# Editing a nanobody against a Gemella DUF3168 protein

The starting design is a nanobody that sits against the strands and neighbouring loops of a DUF3168 domain-containing protein from Gemella. All structures and binding effects here are predicted, not measured.

Target: MNNILTTVYEALTDLGIPVAYFNFDKTEEIQAPFIIFRNTKKIVSADSDIYCYKHEFNIELYYHGGDDELAENFRETLYGIKKVVNYEQTPLEGVVLLRATFDLLEEKGETNEQ

Starting nanobody: QVQLVESGGGLVQAGGSLRLSCAASGSFLYLTSMGWYRQAPGKQREVVATSLFDDDTDYADSVKGRFTISRDNDKNTVDLQMNNLKPEDTADYYCRANLLNRRGTLRSYWGQGTQVTVSS

Folding the sequences together gives this model.
Amino acid sequence: MNNILTTVYEALTDLGIPVAYFNFDKTEEIQAPFIIFRNTKKIVSADSDIYCYKHEFNIELYYHGGDDELAENFRETLYGIKKVVNYEQTPLEGVVLLRATFDLLEEKGETNEQ
Amino acid sequence: QVQLVESGGGLVQAGGSLRLSCAASGSFLYLTSMGWYRQAPGKQREVVATSLFDDDTDYADSVKGRFTISRDNDKNTVDLQMNNLKPEDTADYYCRANLLNRRGTLRSYWGQGTQVTVSS
Repeated sequence: MNNILTTVYEALTDLGIPVAYFNFDKTEEIQAPFIIFRNTKKIVSADSDIYCYKHEFNIELYYHGGDDELAENFRETLYGIKKVVNYEQTPLEGVVLLRATFDLLEEKGETNEQ
Repeated sequence: QVQLVESGGGLVQAGGSLRLSCAASGSFLYLTSMGWYRQAPGKQREVVATSLFDDDTDYADSVKGRFTISRDNDKNTVDLQMNNLKPEDTADYYCRANLLNRRGTLRSYWGQGTQVTVSS
């Protein structure tokens, strides 16, 4: 796995709550707050040559309503990764889903410098 | 109160196809994922394919290109189309769903299983 996915994962785990890529495969039950994230990797090409890869991230924070500090820390964490992030907040009664979406570009070939 | 019911298992020749279906019913707030697991005799249960609510999917390497997971959010069903079946695919197949309740608990639910046997 390249630096992009690892960077996002590590930033999310710094929030101190459970984080899973795609789903919690090994856990039968987990209590909010928790994060589930995923990405779609798309090829960006010109004239049949691969130019780079675009990662479209979807990051979901599930938390109990009223925990404004956690929601703010989540936003600040993602701001450290990408300046423009689209947020959608969905109340699910006593639980809130805060969904963040953004793109990151991966240059062709691995680069561990950034 | 939540139930998952599988169907579609059976006996098939190697190289053949089967389609498994799983329907979720009951009271839940949000269905985050559905998927298929399998367990061969004497082995640990393993993930076969997972489908998120937004149609993102993931597959075990051993089934990529042969199996296709698809989901109908209106019916709360997930299907597994299994093509080019091999004797190694013989197992009990289980549906799993992850559901969020109103108390903020994400809990996994399992179906009863459906047997797939692939004869050589």

Numbering runs sequentially along each chain, without an antibody scheme. The binder's CDR3 loop pairs backbone to backbone with target E28, I30 and A32, while its L100 and L106 rest on target F34. CDR1 meets target Y62 and L92, and CDR2 covers target F22 and R38.

Each candidate edits the working design, the best nanobody so far, and is compared with it.

## 1. R103L and T105Y

Together, R103L and T105Y in CDR3 are predicted to weaken binding sharply. Both original residues hydrogen-bond to target Q31, the arginine through its backbone. The candidate cannot be placed reliably, so there are no new contacts to explain the loss.

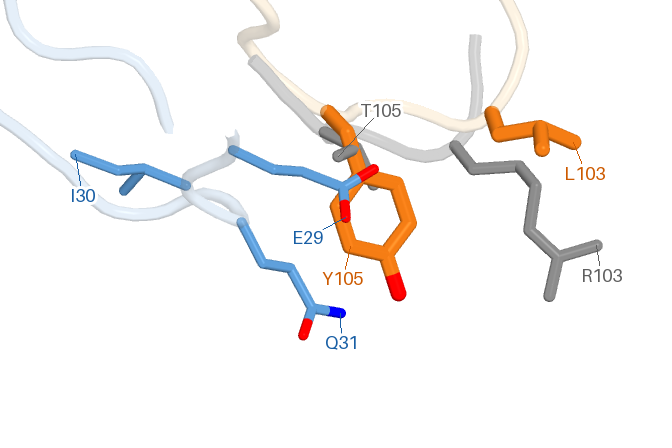
R103L and T105Y near target E29 and Q31, with old side chains gray, new ones orange and target residues blue. Here and below, any dashes link polar atoms that lie close in one sampled model; the text follows the consensus of the predictions, so the two can differ.

## 2. T105S and L106Y

With T105S and L106Y, the modelled interface deteriorates. Serine keeps the hydrogen bond to target Q31 and adds one to E29, while tyrosine extends leucine's reach to target F24 and I36. However, CDR3 loses backbone bonds to target Q31 and E28, suggesting a less comfortable fit.

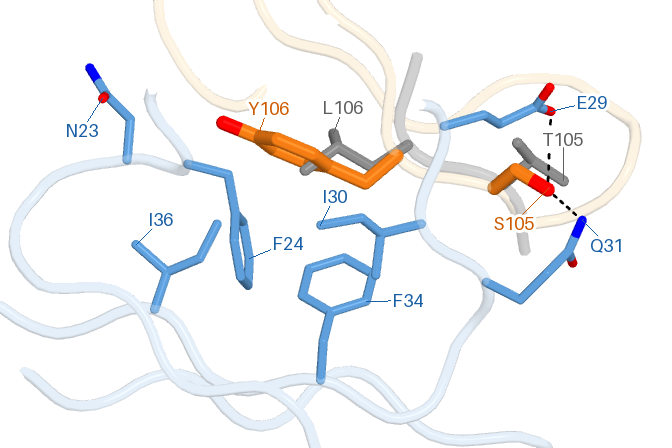
T105S and L106Y beside target F24, E29, Q31 and I36.

## 3. D54Y

D54Y in CDR2 leaves predicted binding about the same. It removes a negative charge near target E60 and lays a ring against target R99, but binder L100 loses touch with target Y62. These effects may cancel, and the aspartate stays.

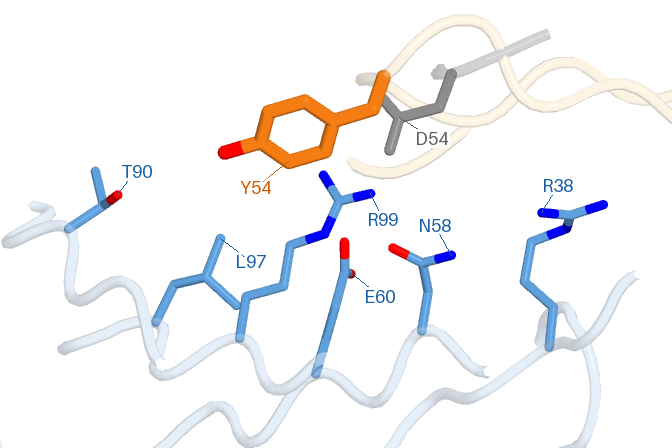
D54Y near target R38, E60 and R99.

## 4. L106Y

L106Y alone is predicted to weaken binding. Tyrosine retains leucine's contacts with target I30 and F34 and adds F24 and I36, while binder R103 loses its backbone bond to target Q31. Despite touching more, a large ring with a polar tip may suit this hydrophobic patch less well.

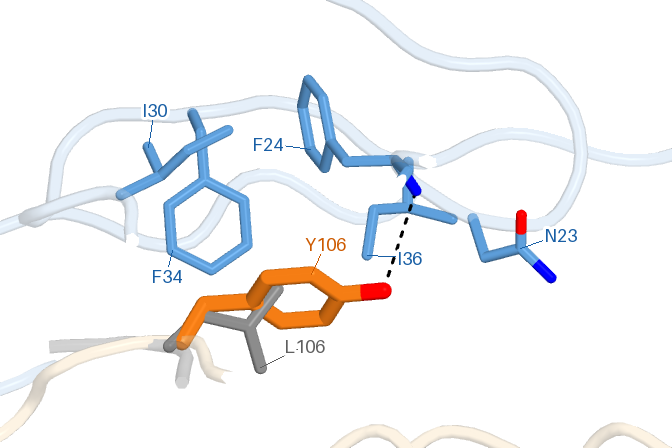
L106Y among target F24, I30, F34 and I36.

## 5. L106F and R107Y

The modelled interface deteriorates badly with L106F and R107Y. Rings replace the leucine lying on target I30 and F34 and an arginine that only grazes target E28 and E29. No dependable pose emerges, and neither edit can be blamed alone.

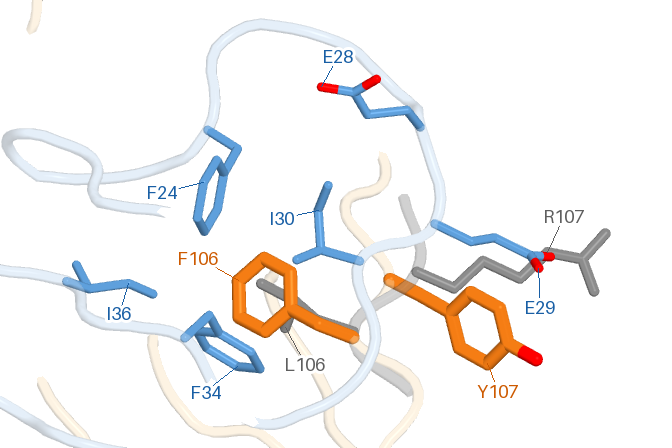
L106F and R107Y near target E28, E29, I30 and F34.

## 6. L100I and T105L

Combining L100I and T105L is predicted to weaken binding. Isoleucine, which branches closer to the backbone, still meets target F34 and Y62 but misses V95. The new leucine touches target E29 and Q31 but lacks threonine's hydroxyl for bonding to Q31. Either loss could matter.

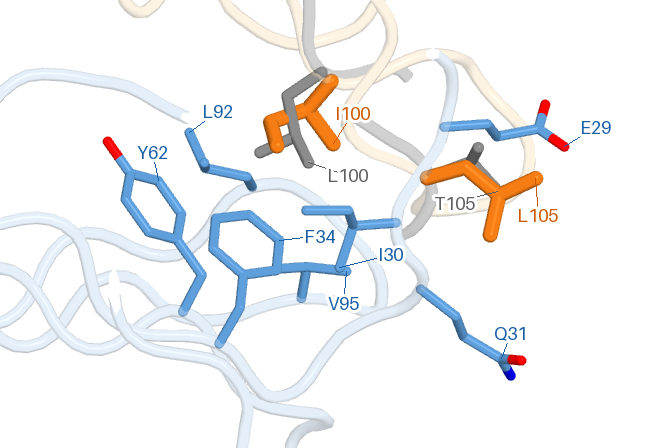
L100I and T105L with target Q31, F34, Y62 and V95.

## 7. D58N and L106E

Predicted binding weakens greatly with D58N and L106E. The original aspartate lies against target F22, and the leucine against target I30 and F34. Putting a charge into that hydrophobic patch is a plausible cause, but the edits come together and the new pose is too uncertain to read.

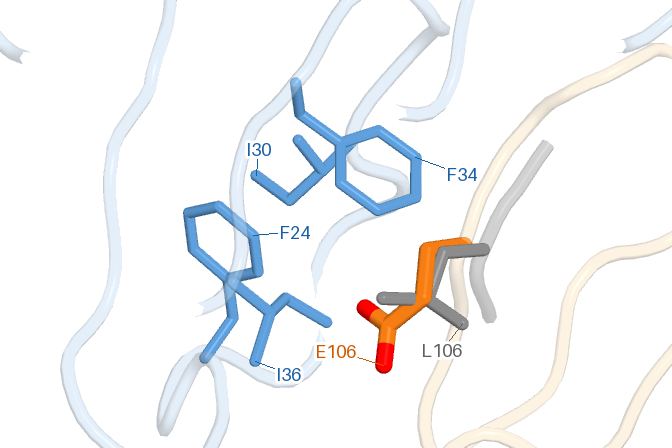
L106E beside target F24, I30, F34 and I36.

## 8. T105H

The modelled interface deteriorates with T105H. Histidine trades threonine's hydrogen bond to target Q31 for one to E29, and binder R103 and S108 lose their backbone bonds to the target. Threonine's compact shape and hydroxyl seem better matched to this strand.

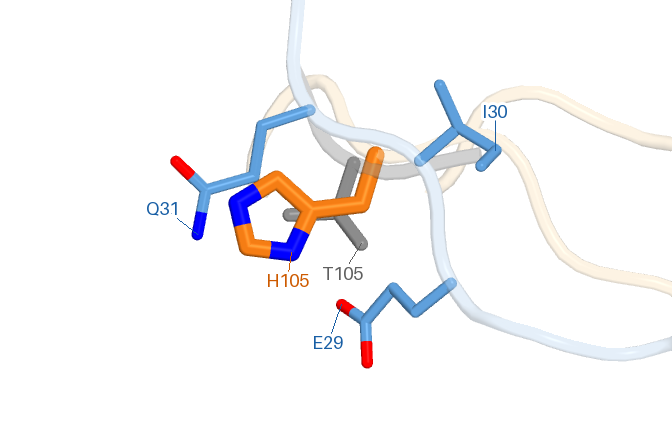
T105H alongside target E29, I30 and Q31.

## 9. T50Q and L52V

T50Q and L52V in CDR2 make little difference to predicted binding. Both positions stay on target F22. Glutamine adds a hydrogen bond to target N23, while the shorter valine loses target R38. The trade appears even, and neither edit is kept.

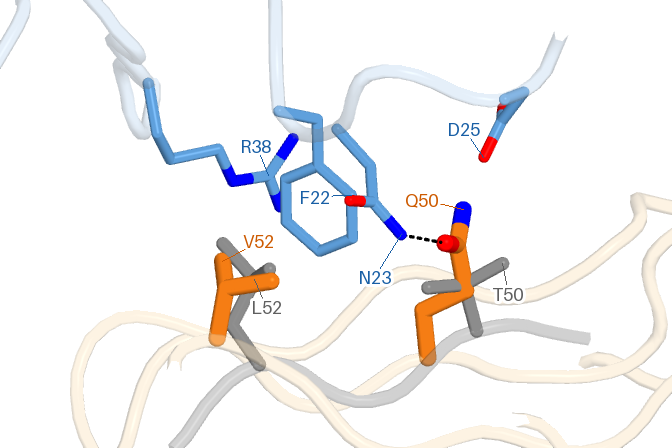
T50Q and L52V near target F22, N23 and R38.

## 10. D56E and S108D

D56E and S108D are together predicted to weaken binding. The longer glutamate in CDR2 forms a salt bridge with target R38, but binder position 108 loses its backbone bond to target E28. Repulsion between the new aspartate and that acidic stretch may outweigh the bridge.

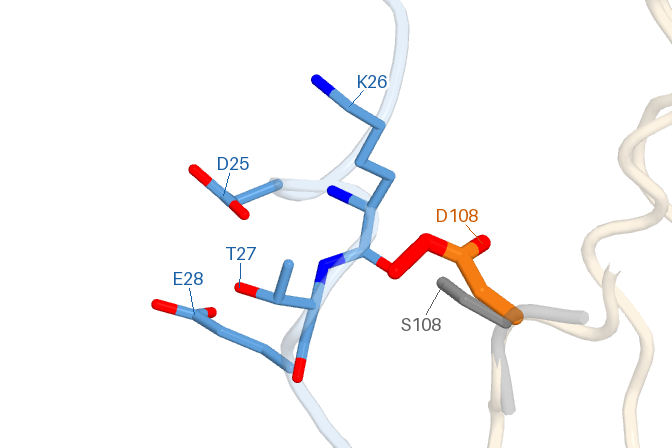
S108D near target D25, K26, T27 and E28.

## 11. S33A

With S33A in CDR1, the modelled interface improves. Serine only brushes target N23, whereas alanine nestles against target F22 and F24, whose rings probably prefer a nonpolar neighbour. Binder Y37 and T50 also settle onto target F24, although some CDR2 contact with target F22 and the backbone bond to target E28 disappear. S33A joins the working design.

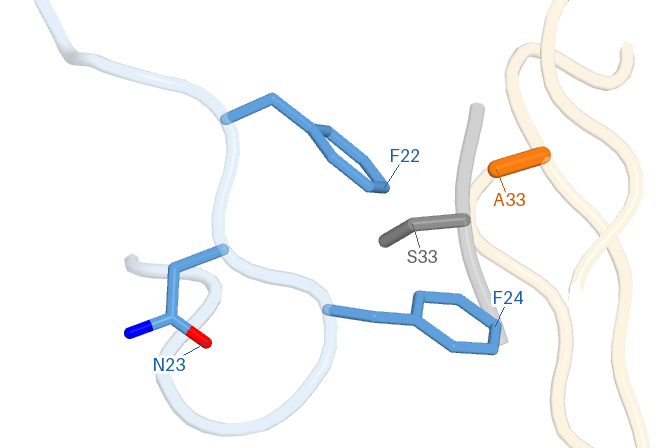
S33A beside target F22, N23 and F24.

## 12. Y30F and T32Y

The CDR1 edits Y30F and T32Y are predicted to strengthen binding. Phenylalanine keeps target L92 and exchanges L97 for Y62. Where threonine touches only target Y62, tyrosine also spans F22, I36 and E60 and hydrogen-bonds to R38 and E60.

A ring with a hydroxyl plausibly suits this mixed nonpolar and charged surface, though neither edit is tested alone. Binder D54 and R96 also gain salt bridges to target R38 and D25, respectively. Both edits carry forward.

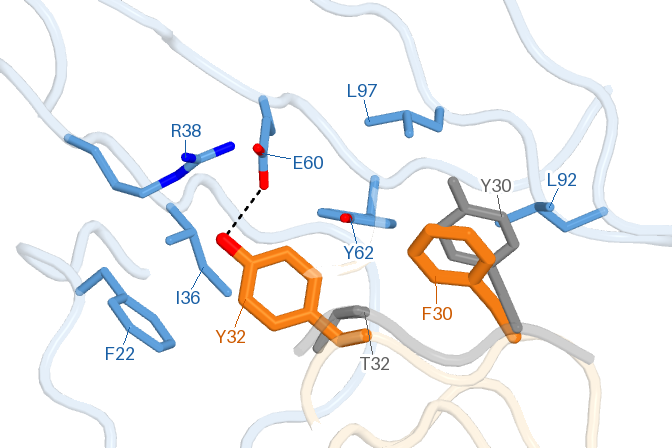
Y30F and T32Y with target F22, R38, E60, Y62 and L92.

## 13. L29F and T105S

The modelled interface deteriorates steeply with L29F and T105S. Phenylalanine in CDR1 stays on target E93 but swaps V95 for L92, and serine bonds to target E29 instead of Q31. Binder F30 also loses target Y62, and binder Y32 loses target I36, hinting at disturbed CDR1 packing.

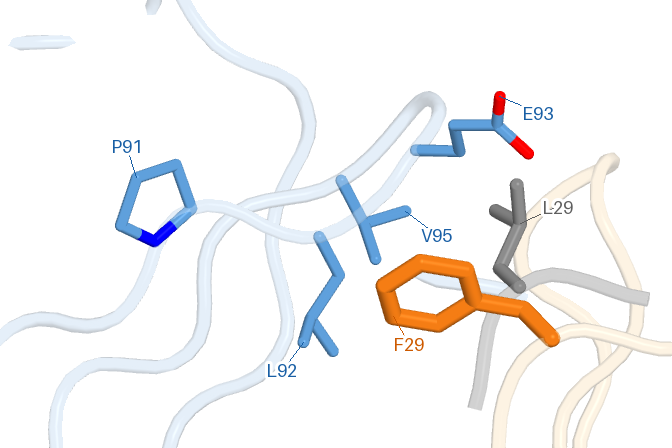
L29F near target L92, E93 and V95.

## 14. L100A

L100A is predicted to weaken binding. Leucine bridges target F34 and V95, while alanine touches only target Y62, and the nanobody shifts position. The longer side chain probably acts as a hydrophobic anchor for CDR3.

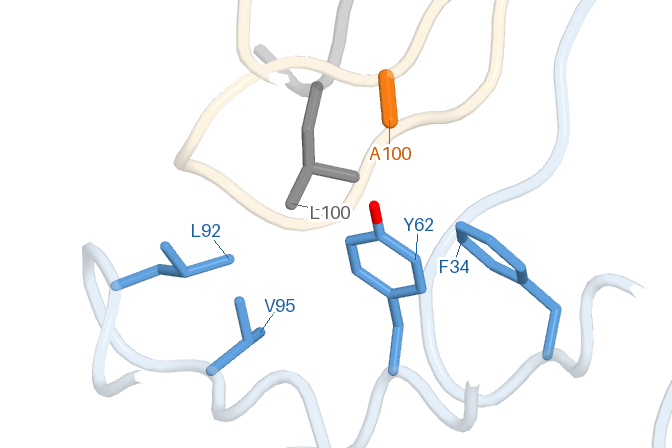
L100A among target F34, Y62, L92 and V95.

## 15. L52F and T105A

Predicted binding weakens with L52F and T105A. Phenylalanine meets the same target residues as leucine, F22 and R38. Alanine touches target E29 and Q31 but cannot supply threonine's hydrogen bond. Binder Y32 also loses its bond to target E60, so the cost may be shared between sites.

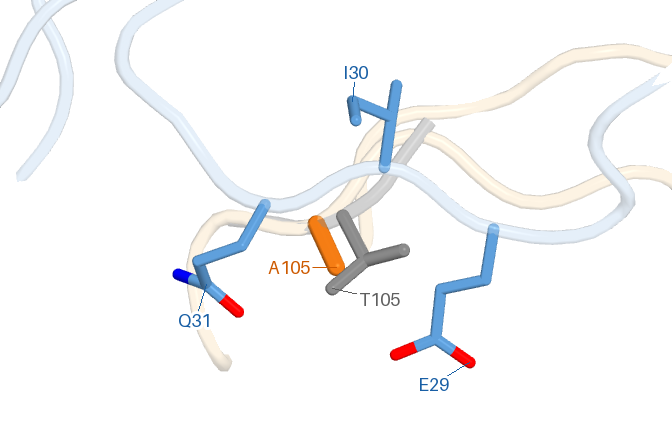
T105A alongside target E29, I30 and Q31.

## 16. F53L and R96Y

F53L with R96Y is predicted to weaken binding severely. Leucine in CDR2 largely gives up phenylalanine's contact with target E60 and L97. In CDR3, arginine bonds to the backbone of target F24 and K26 and pairs with D25, whereas tyrosine merely leans on K26. Losing that charged grip probably contributes.

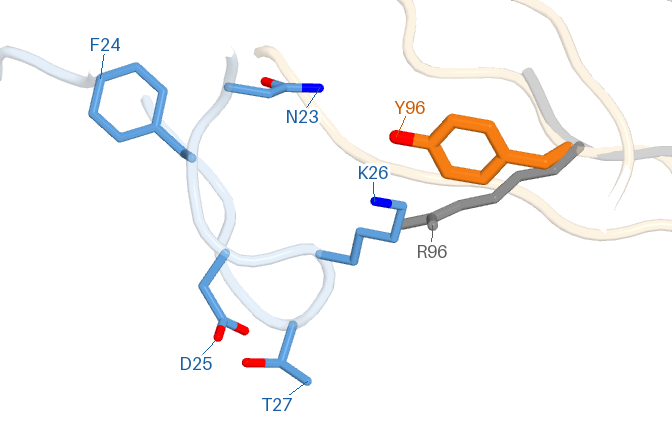
R96Y near target F24, D25 and K26.

## 17. R107K

The modelled interface holds about steady with R107K. Lysine preserves arginine's packing and salt bridge with target E29, suggesting that either positive side chain serves, although binder R96 loses its bridge to target D25. The working design keeps arginine.

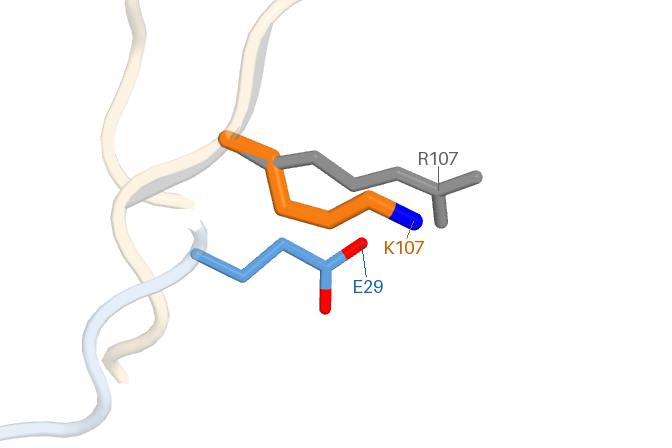
R107K beside target E29.

## 18. L29K and G104D

With L29K and G104D, the modelled interface improves. Lysine gives up leucine's contact with target V95 but stays against E93 and hydrogen-bonds to its backbone. Aspartate keeps glycine's backbone bond to target A32 and adds contact with V95. Lysine may suit the acidic neighbourhood, but the contributions cannot be separated. Both edits are kept.

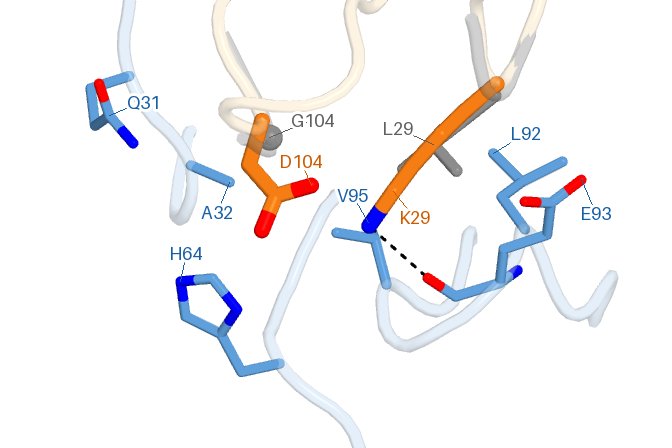
L29K and G104D near target A32, E93 and V95.

## What this target wants from a binder

The best design overall carries L29K, Y30F, T32Y, S33A and G104D, and is predicted to bind much more strongly than the start, with a confidently modelled interface.

Final nanobody: QVQLVESGGGLVQAGGSLRLSCAASGSFKFLYAMGWYRQAPGKQREVVATSLFDDDTDYADSVKGRFTISRDNDKNTVDLQMNNLKPEDTADYYCRANLLNRRDTLRSYWGQGTQVTVSS

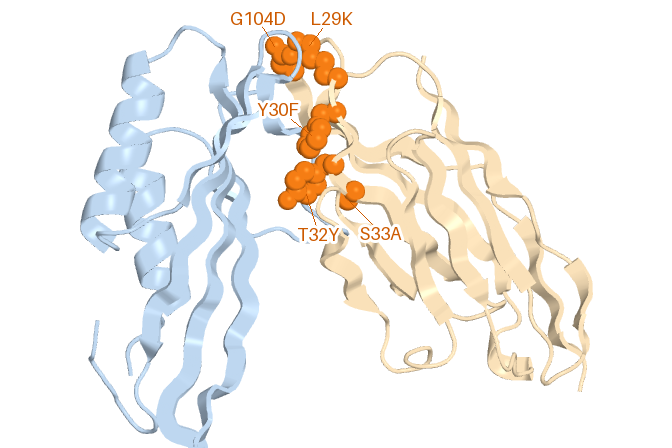
The final complex, with the target pale blue, the binder pale orange and side chains that differ from the start as orange spheres.

In CDR1, the predictions favor a small nonpolar residue at 33, against target F24. They also favor phenylalanine at 30 paired with tyrosine at 32, which reaches across the target's strands to R38 and E60. Lysine at 29, beside target E93, is favored in combination with aspartate at CDR3 position 104.

In CDR3, they favor keeping the backbone along target E28 to A32, with leucines at binder positions 100 and 106 on target F34 and threonine at 105 bonding to target Q31. Complementary charges surround this core: binder R96, R102 and R107 meet target D25, E93 and E29, respectively, while binder D54 and D56 meet target R38.

The predictions argue against alanine at binder position 100, histidine at 105 and tyrosine at 106. Paired edits also suggest, less firmly, avoiding acids at 106 or 108 and preserving binder R96. Extra contacts alone are a poor guide, since a side chain can touch more of this target and still weaken predicted binding.